# Side-chain replacements in a minibinder against an Erysipelotrichales HAD hydrolase

The target is a family IA HAD hydrolase from Erysipelotrichales.

Target sequence: MKSLQNYKAIFFDMDGVLVDSERIYLQALQEYLYLHNIEEKQENLLKYIGKSLEVISRGLLKEYSISETLEECMQKQIALYDTLFYKEGNIYAMPFVKEVLIKLKEHDKKIAVVSSSSLKGIQLTLSQIGLTHFFDEIISTEMVKRGKPFGDVYQFAAKKFHLNIADCLVIEDSPAGIHAAKEARMEVIAYKGASVIQETKEADEEIYSFEELLKQL

Starting binder sequence: NRRRIKRIFFLMREILKNLMKRAGRDSDKDVEDSFEEAMKLLREIEETGDRELLDRFEEAAQRFMDKVGDRFENSDSFSLILFLLKLIRNR

Predicted structure:
């Protein structure tokens, strides 16, 4: 992998990279159970992280014998997550990521966020954590035919900047996002500093703190 | 119990506050008035325990969410409020 200084563009995933949204998902799961008179520890809910809302909802209803429909459970989890995510002071930028973004701008690098969240969701999240102004482009998988783990969204990002894939670096935290970067033939750094650590063996390098990138700049 | 009831009121307030925040700072007076009415009723219910105000709160919350429009897919948020009200009503 090249030195960080040799890339012309850096593409950041949002969830698990810029913001610790998995922590909020765990909070929403706990809250849902608490509303059904079940006190559960977050560590016992880690098995649901990375799964679809439907899989999670079926699992909760079965494991805890909750007499709601699947649709009712899914609706409540969506609403709880949104409520907790946008509660004032409950989310913040990952440690040192702002400092990395500042340094990248000082070196005239192009910066994009590339996320599976909706465009509006990305914009609201970046506003909430105070990072919107760093990004030259905000890219959602809604803008392409196939989301992660397909490479479409990262290829789209490179085209937006008129850059060769060899000039682009991806920062991701998830197997699907890392695979998307590799399918686009880009170099990818796995960020392993989020509250929930996922499998990252396909990545070209791993970091546990954005402070490690600051040392390269 | 008492802790769970406090949590339910907390959640209802947060749902309404987040929707008001997303409606924007240039929202019209009708949106702001309906929000304040719902919040006032919620506070009054929590302070007095007056269960007859629950129906008025539900109506006020519905009016507020209707005025915010479909931008937020308010059906999920309102469904959660109805569930939380059901938990209070079933005490």

Every structure and outcome here is computed, and none rests on a binding measurement.

## Candidate 1: R3V and R4L

What happens when two arginines in the binder's first helix become hydrophobic?

Result: The candidate underperforms the starting design in silico and is not carried forward. Binder R3 forms a salt bridge with target E39 and a hydrogen bond to Y34, while R4 hydrogen-bonds to target N37 and the L35 backbone. Valine and leucine cannot supply these bonds, but the new complex is too uncertain to show what they do instead.

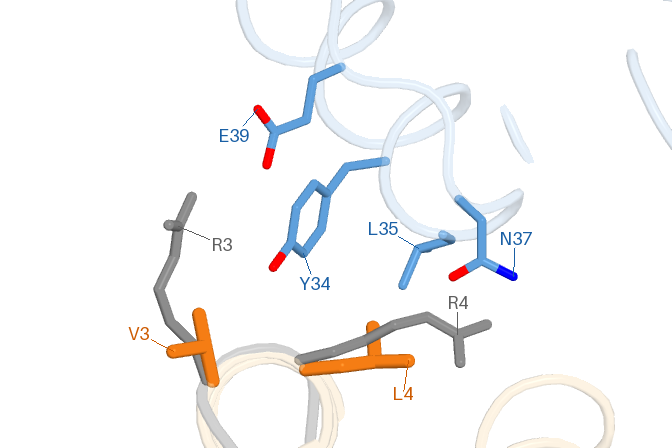
R3V and R4L near target Y34, L35, N37 and E39, with old side chains gray, new ones orange and target residues blue. Each close-up shows one of several predicted models, with close polar atoms joined by dashes; only those that persist from model to model count as bonds in the text.

## Candidate 2: R4M, S77L and F83W

How does methionine in helix 1 fare alongside two larger side chains in helix 4?

Result: Predicted affinity rises sharply, making this the best design so far. Binder M4 trades arginine's hydrogen bonds for packing against target Y34, L35 and N37. L77 rests on target A79 and D82, where serine only grazes A79. W83 presents a larger ring to phenylalanine's partners, target L35, H36 and K76. Greater nonpolar burial probably helps, though no single replacement can take the credit.

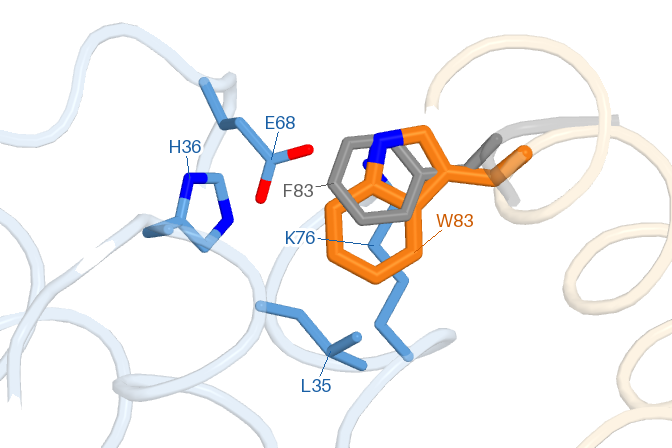
F83W beside target L35, H36, E68 and K76.

## Candidate 3: R7W and I15G

What follows from enlarging one helix 1 side chain and removing another?

Result: The pair is expected to reduce affinity greatly and is dropped. Binder W7 hydrogen-bonds to target E31 and reaches target L84, but loses arginine's salt bridge to E31. G15 gives up nearly all of isoleucine's contact with target T83. Glycine also tends to destabilize helices, which may add to the cost.

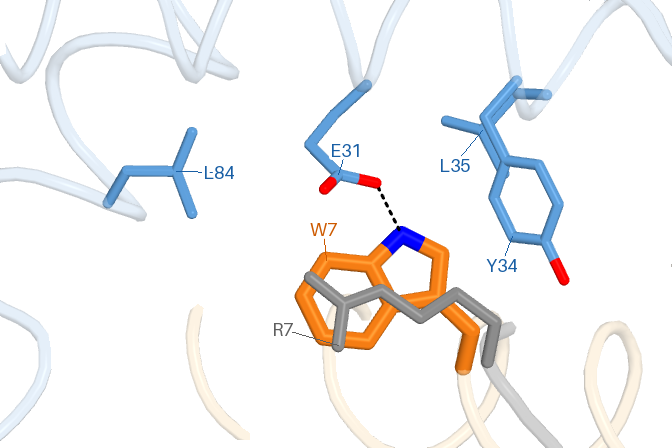
R7W beside target E31, Y34, L35 and L84.

## Candidate 4: N18R, R22K and W83E

How does the binder respond to two basic replacements in helix 1 and an acidic one in helix 4?

Result: It underperforms badly in silico, with no reliable binding arrangement. In the best design so far, binder N18 hydrogen-bonds to the backbone of target D82, and R22 pairs with its charge. W83 covers target L35, H36 and K76. Putting a carboxylate in that ring's place is a plausible cause, but the effects cannot be separated.

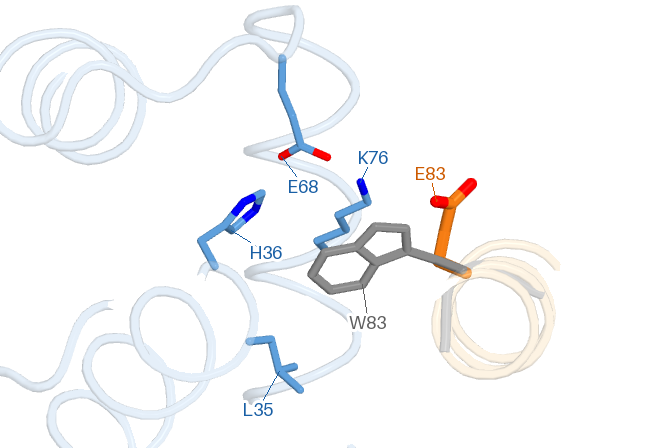
W83E, laid onto the earlier design's pose, near target L35, H36, E68 and K76.

## Candidate 5: E14L and R22Q

What is the effect of removing two charges from helix 1?

Result: Predicted affinity holds steady, and the pair is not adopted. Binder L14 keeps glutamate's contact with target K87 and adds T83. Q22 loses the salt bridge to target D82 and only brushes Y86. Either the changes offset each other or neither matters much.

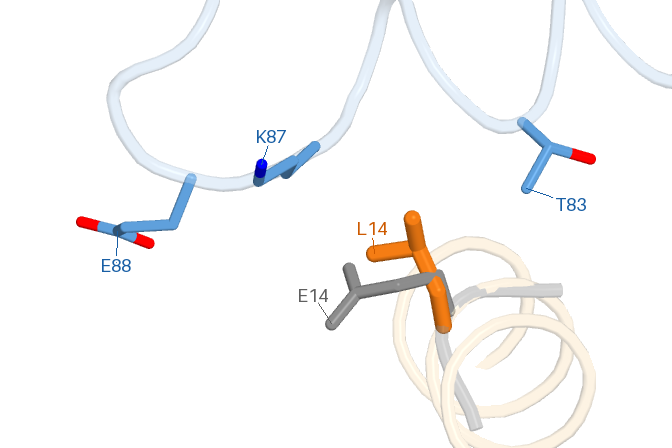
E14L beside target T83, K87 and E88.

## Candidate 6: R22A and L80V

How do smaller side chains in helices 1 and 4 compare?

Result: Predicted affinity falls steeply. Binder A22 loses the salt bridge to target D82, while V80 contacts target K76 and A79 instead of A79 and L80. Since candidate 5 loses the same bridge without a net cost, the shorter reach of valine is the likelier explanation.

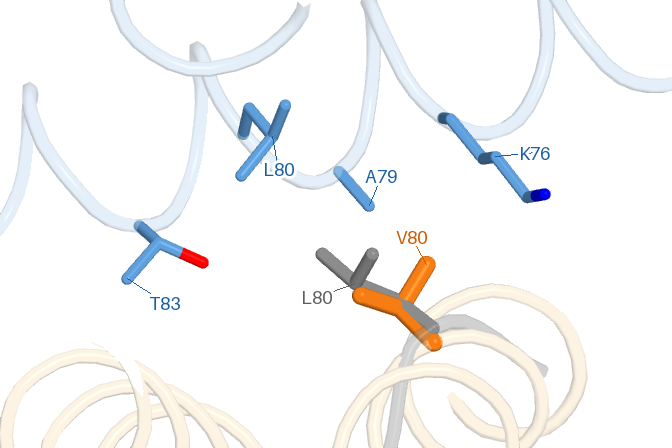
Binder L80V beside target K76, A79, L80 and T83.

## Candidate 7: E14M and K21E

What if helix 1 loses an acidic residue at position 14 and gains one at 21?

Result: The combination is expected to reduce affinity. Binder M14 still lies against target K87, but E21 loses lysine's hydrogen bond to target Q128 and makes only a glancing contact with Y86. Position 14 tolerates leucine in candidate 5, so suspicion falls on the new glutamate.

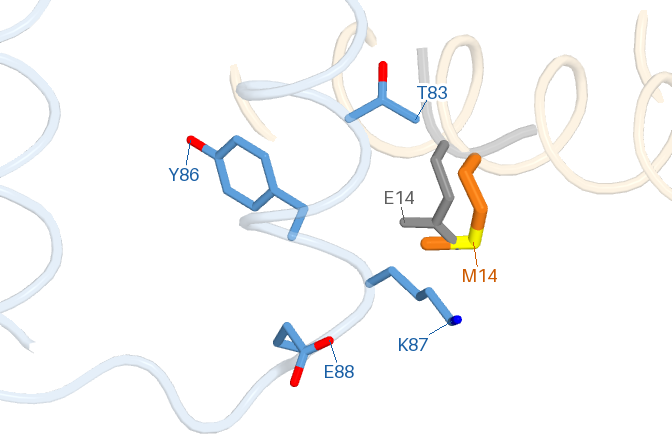
E14M beside target T83, Y86, K87 and E88.

## Candidate 8: K21L and R22K

How do leucine and lysine fare at these neighboring helix 1 positions?

Result: The candidate outperforms its parent in silico and becomes the best design so far. Binder L21 exchanges the hydrogen bond to target Q128 for packing against Y86 and L124. K22 preserves the salt bridge to target D82 and also leans on Y86. Together they seem to cover this aromatic and aliphatic patch better.

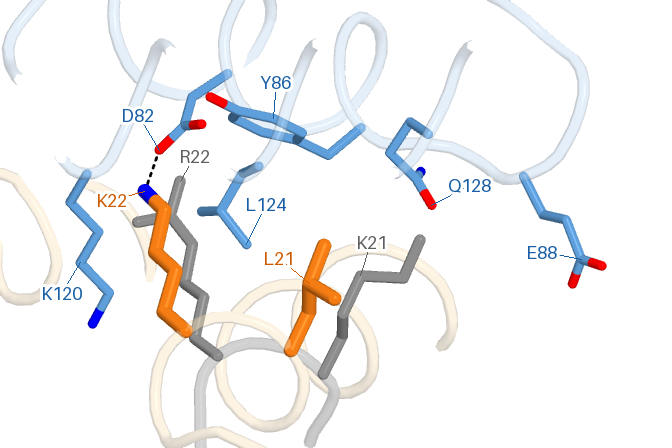
K21L and R22K near target D82, Y86, E88, K120, L124 and Q128.

## Candidate 9: M4Q and L84I

What comes of changing residues in helices 1 and 4 that both touch target L35?

Result: Predicted affinity falls a long way. Binder Q4 hydrogen-bonds to target N37 and still touches Y34, but leaves L35. I84 keeps leucine's contact with L35, while binder N18 and L77 loosen their hold on target D82. A polar amide may cover L35 poorly, although isoleucine's different shape could also contribute.

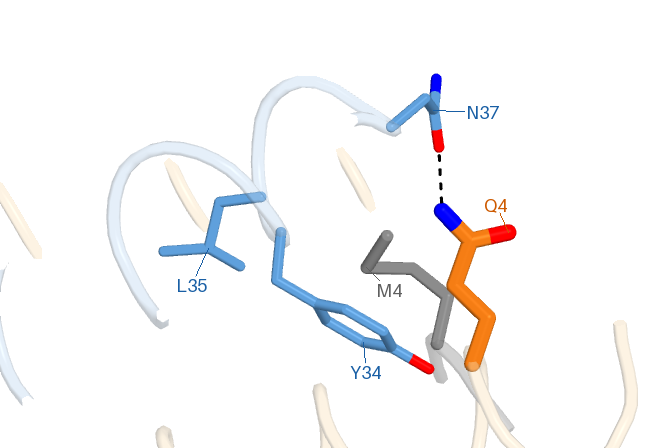
M4Q beside target Y34, L35 and N37.

## Candidate 10: R63K and L87I

Do conservative replacements in helices 3 and 4 make a difference?

Result: The candidate matches the best design so far in silico and is not kept. Neither residue at binder position 63 makes lasting target contact. I87 meets target L35 as leucine does, suggesting that either shape serves here.

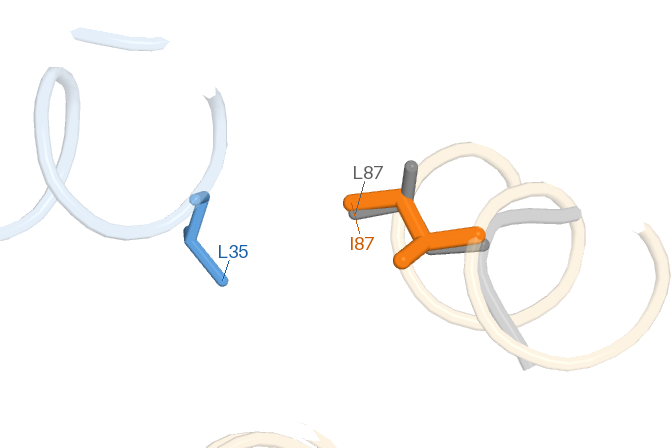
L87I beside target L35.

## Candidate 11: E14D, D26E and N74G

What does a shorter acid in helix 1 do, together with replacements in a loop and helix 4?

Result: Predicted affinity is essentially unchanged. Binder D14 adds a salt bridge to its packing on target K87, while positions 26 and 74 remain unengaged. Binder N18 loses its hydrogen bond to the target D82 backbone, and L77 leaves D82, perhaps offsetting the new bridge.

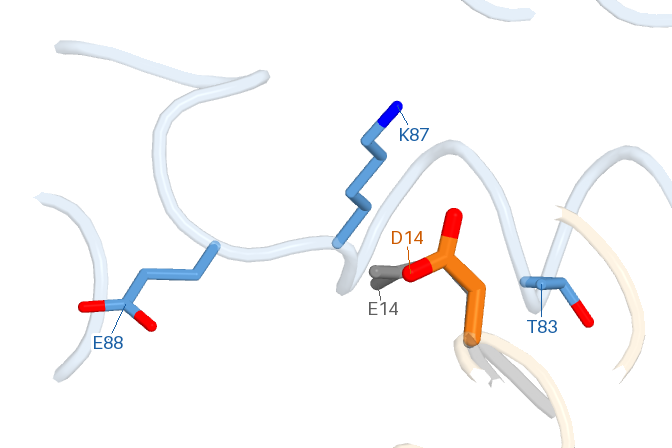
E14D beside target T83, K87 and E88.

## Candidate 12: E14D, D28S and R91N

How does the same aspartate fare with a loop replacement and a new final residue?

Result: No appreciable change in affinity is expected. Binder D14 again pairs with target K87, and position 28 stays clear of the target. N91 gives up arginine's hydrogen bond to target N37, which therefore appears dispensable in this setting.

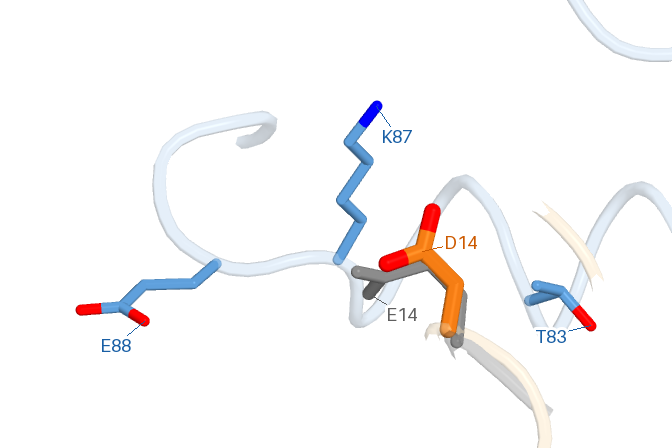
E14D near target T83, K87 and E88.

## Candidate 13: L11H and N18R

What happens when histidine and arginine enter the target-facing side of helix 1?

Result: These replacements are expected to reduce affinity substantially. Binder H11 hydrogen-bonds to target E31 and T83 and still touches target L80, but loses leucine's contact with L35. R18 swaps asparagine's hydrogen bonds to target D82 for a salt bridge, and binder R3 loses its bridge to target E39. The new polar bonds may not repay the cost of burying histidine among leucines, though N18R could share the blame.

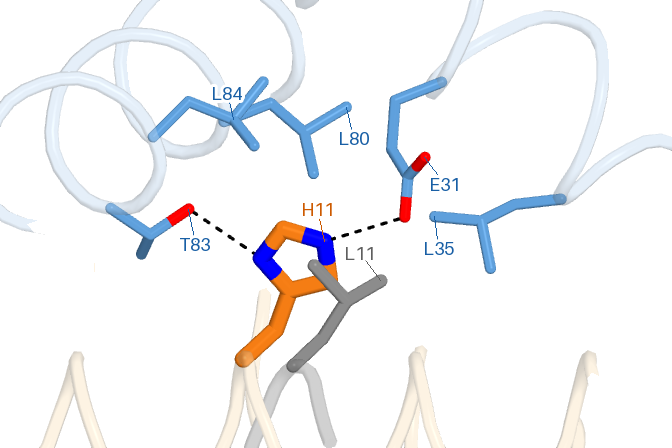
L11H beside target E31, L35, L80, T83 and L84.

## Candidate 14: R7T, L21M and F72H

How do two helix 1 replacements combine with histidine in the loop before helix 4?

Result: Predicted affinity stays about level, so the best design so far stands. Binder T7 keeps target Y34 but loses the salt bridge to E31. M21 keeps target Y86 but not L124, and H72 leaves target K120. Binder M4 gains a backbone hydrogen bond to target Y34, but the contacts do not fully explain why the losses cost so little.

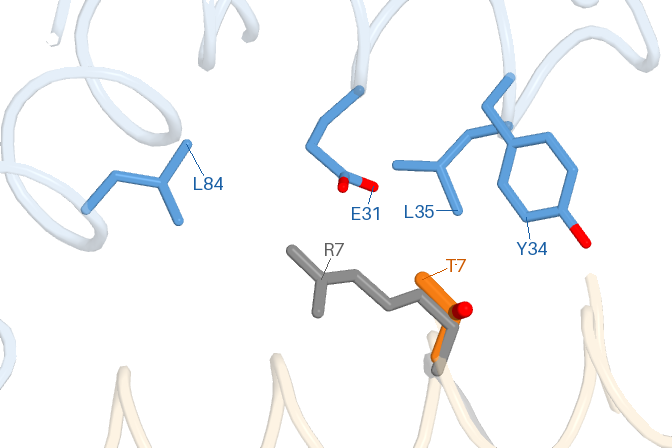
R7T beside target E31, Y34, L35 and L84.

## Candidate 15: E14G, F72M and L80I

What follows from glycine in helix 1, methionine in the loop and isoleucine in helix 4?

Result: The candidate underperforms by a wide margin in silico. Binder G14 loses target K87, and M72 loses target K120, a loss tolerated in candidate 14. Like valine earlier, binder I80 touches target K76 and A79 but misses target L80. This repetition suggests that branching next to the backbone fits poorly here, although glycine may also weaken helix 1.

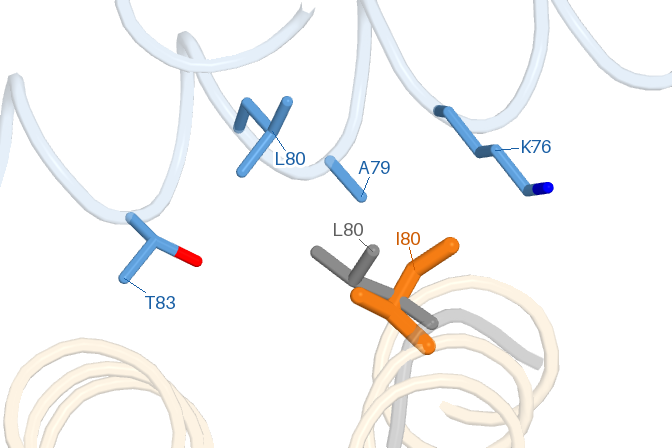
Binder L80I beside target K76, A79, L80 and T83.

## Candidate 16: F10Y and L11R

What if adjacent helix 1 residues gain a hydroxyl group and a positive charge?

Result: Predicted affinity falls heavily, and the binder has no dependable placement. Before the replacements, binder F10 rests on target K87, and L11 on target E31, L35 and L80. As with histidine, a polar side chain at position 11 probably suits those leucines poorly, despite the nearby glutamate.

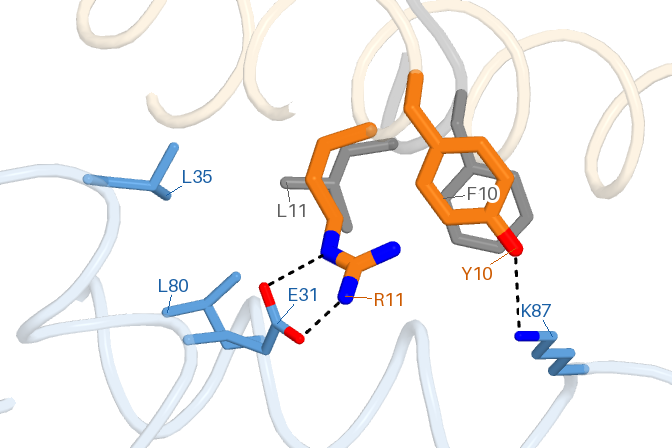
F10Y and L11R near target E31, L35, L80 and K87.

## Candidate 17: E14D and K86E

How does aspartate at position 14 combine with a charge reversal in helix 4?

Result: The candidate draws level with the best design so far in silico and is not adopted. Binder position 86 has no stable target partner with either charge. D14 bridges to target K87, but binder F10 loses K87 and N18 loses a hydrogen bond to target D82. Once more, the added bridge brings no net gain.

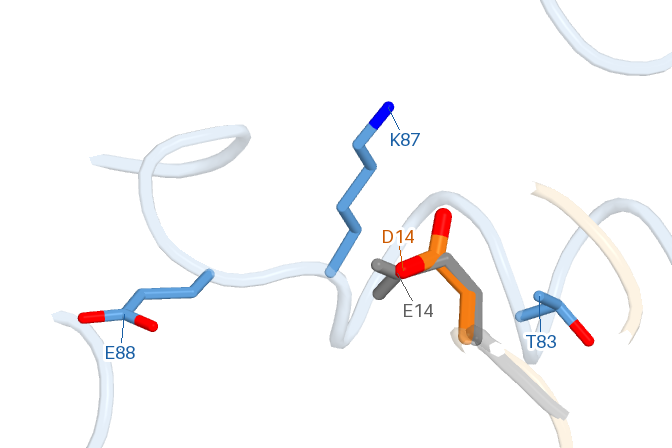
E14D alongside target T83, K87 and E88.

## Candidate 18: R3K and F10Y

What do lysine and tyrosine do at these helix 1 positions?

Result: Predicted affinity barely moves, and neither replacement is kept. Binder K3 loses the salt bridge to target E39 and only skims Y34. Y10 adds a hydrogen bond to its packing on target K87. Tolerance of tyrosine here points to L11R as the main problem in candidate 16.

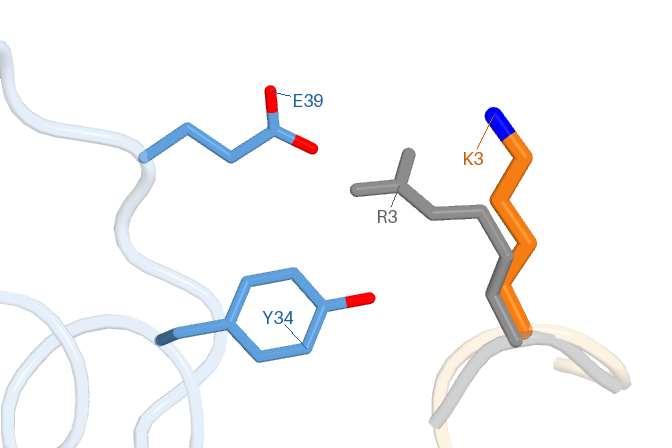
R3K beside target Y34 and E39.

## The overall best design

Candidate 8, carrying R4M, K21L, R22K, S77L and F83W, is the overall best. It far outperforms the starting design in silico, and its interface is modelled with confidence.

Final binder sequence: NRRMIKRIFFLMREILKNLMLKAGRDSDKDVEDSFEEAMKLLREIEETGDRELLDRFEEAAQRFMDKVGDRFENSDLFSLILWLLKLIRNR

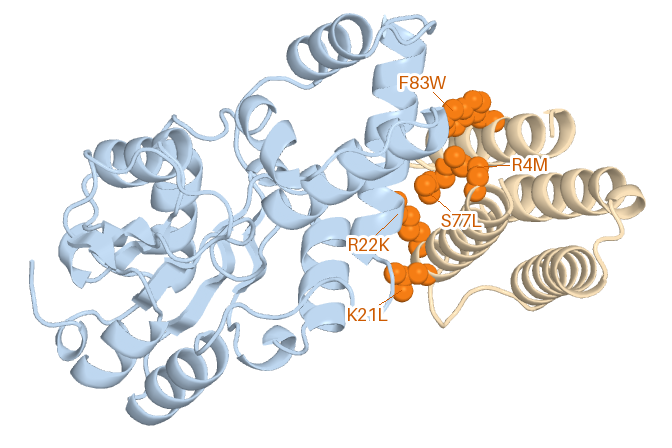
The final complex, with the target pale blue, the binder pale orange and side chains that differ from the start as orange spheres.

## What this target wants from a binder

The predictions favor nonpolar coverage of target L35, A79, L80 and T83 by binder helices 1 and 4. On the binder, that means methionine at 4, leucine at 11, 77, 80 and 84, isoleucine at 15 and tryptophan at 83. Around target D82, Y86 and L124, they favor asparagine at binder position 18, leucine or methionine at 21 and lysine at 22. These preferences are inferred from replacements made in groups.

Salt bridges seem to matter less. Candidates that lose one at binder position 3, 7 or 22 can hold their predicted affinity, and those adding one at 14 gain nothing overall.

The predictions disfavor polar or charged residues at binder positions 11 and 83, glutamine at 4, glutamate at 21, arginine at 18, valine or isoleucine at 80, and glycine at 14 or 15. Above all, they favor keeping well-fitted hydrophobic packing over trading it for extra polar bonds.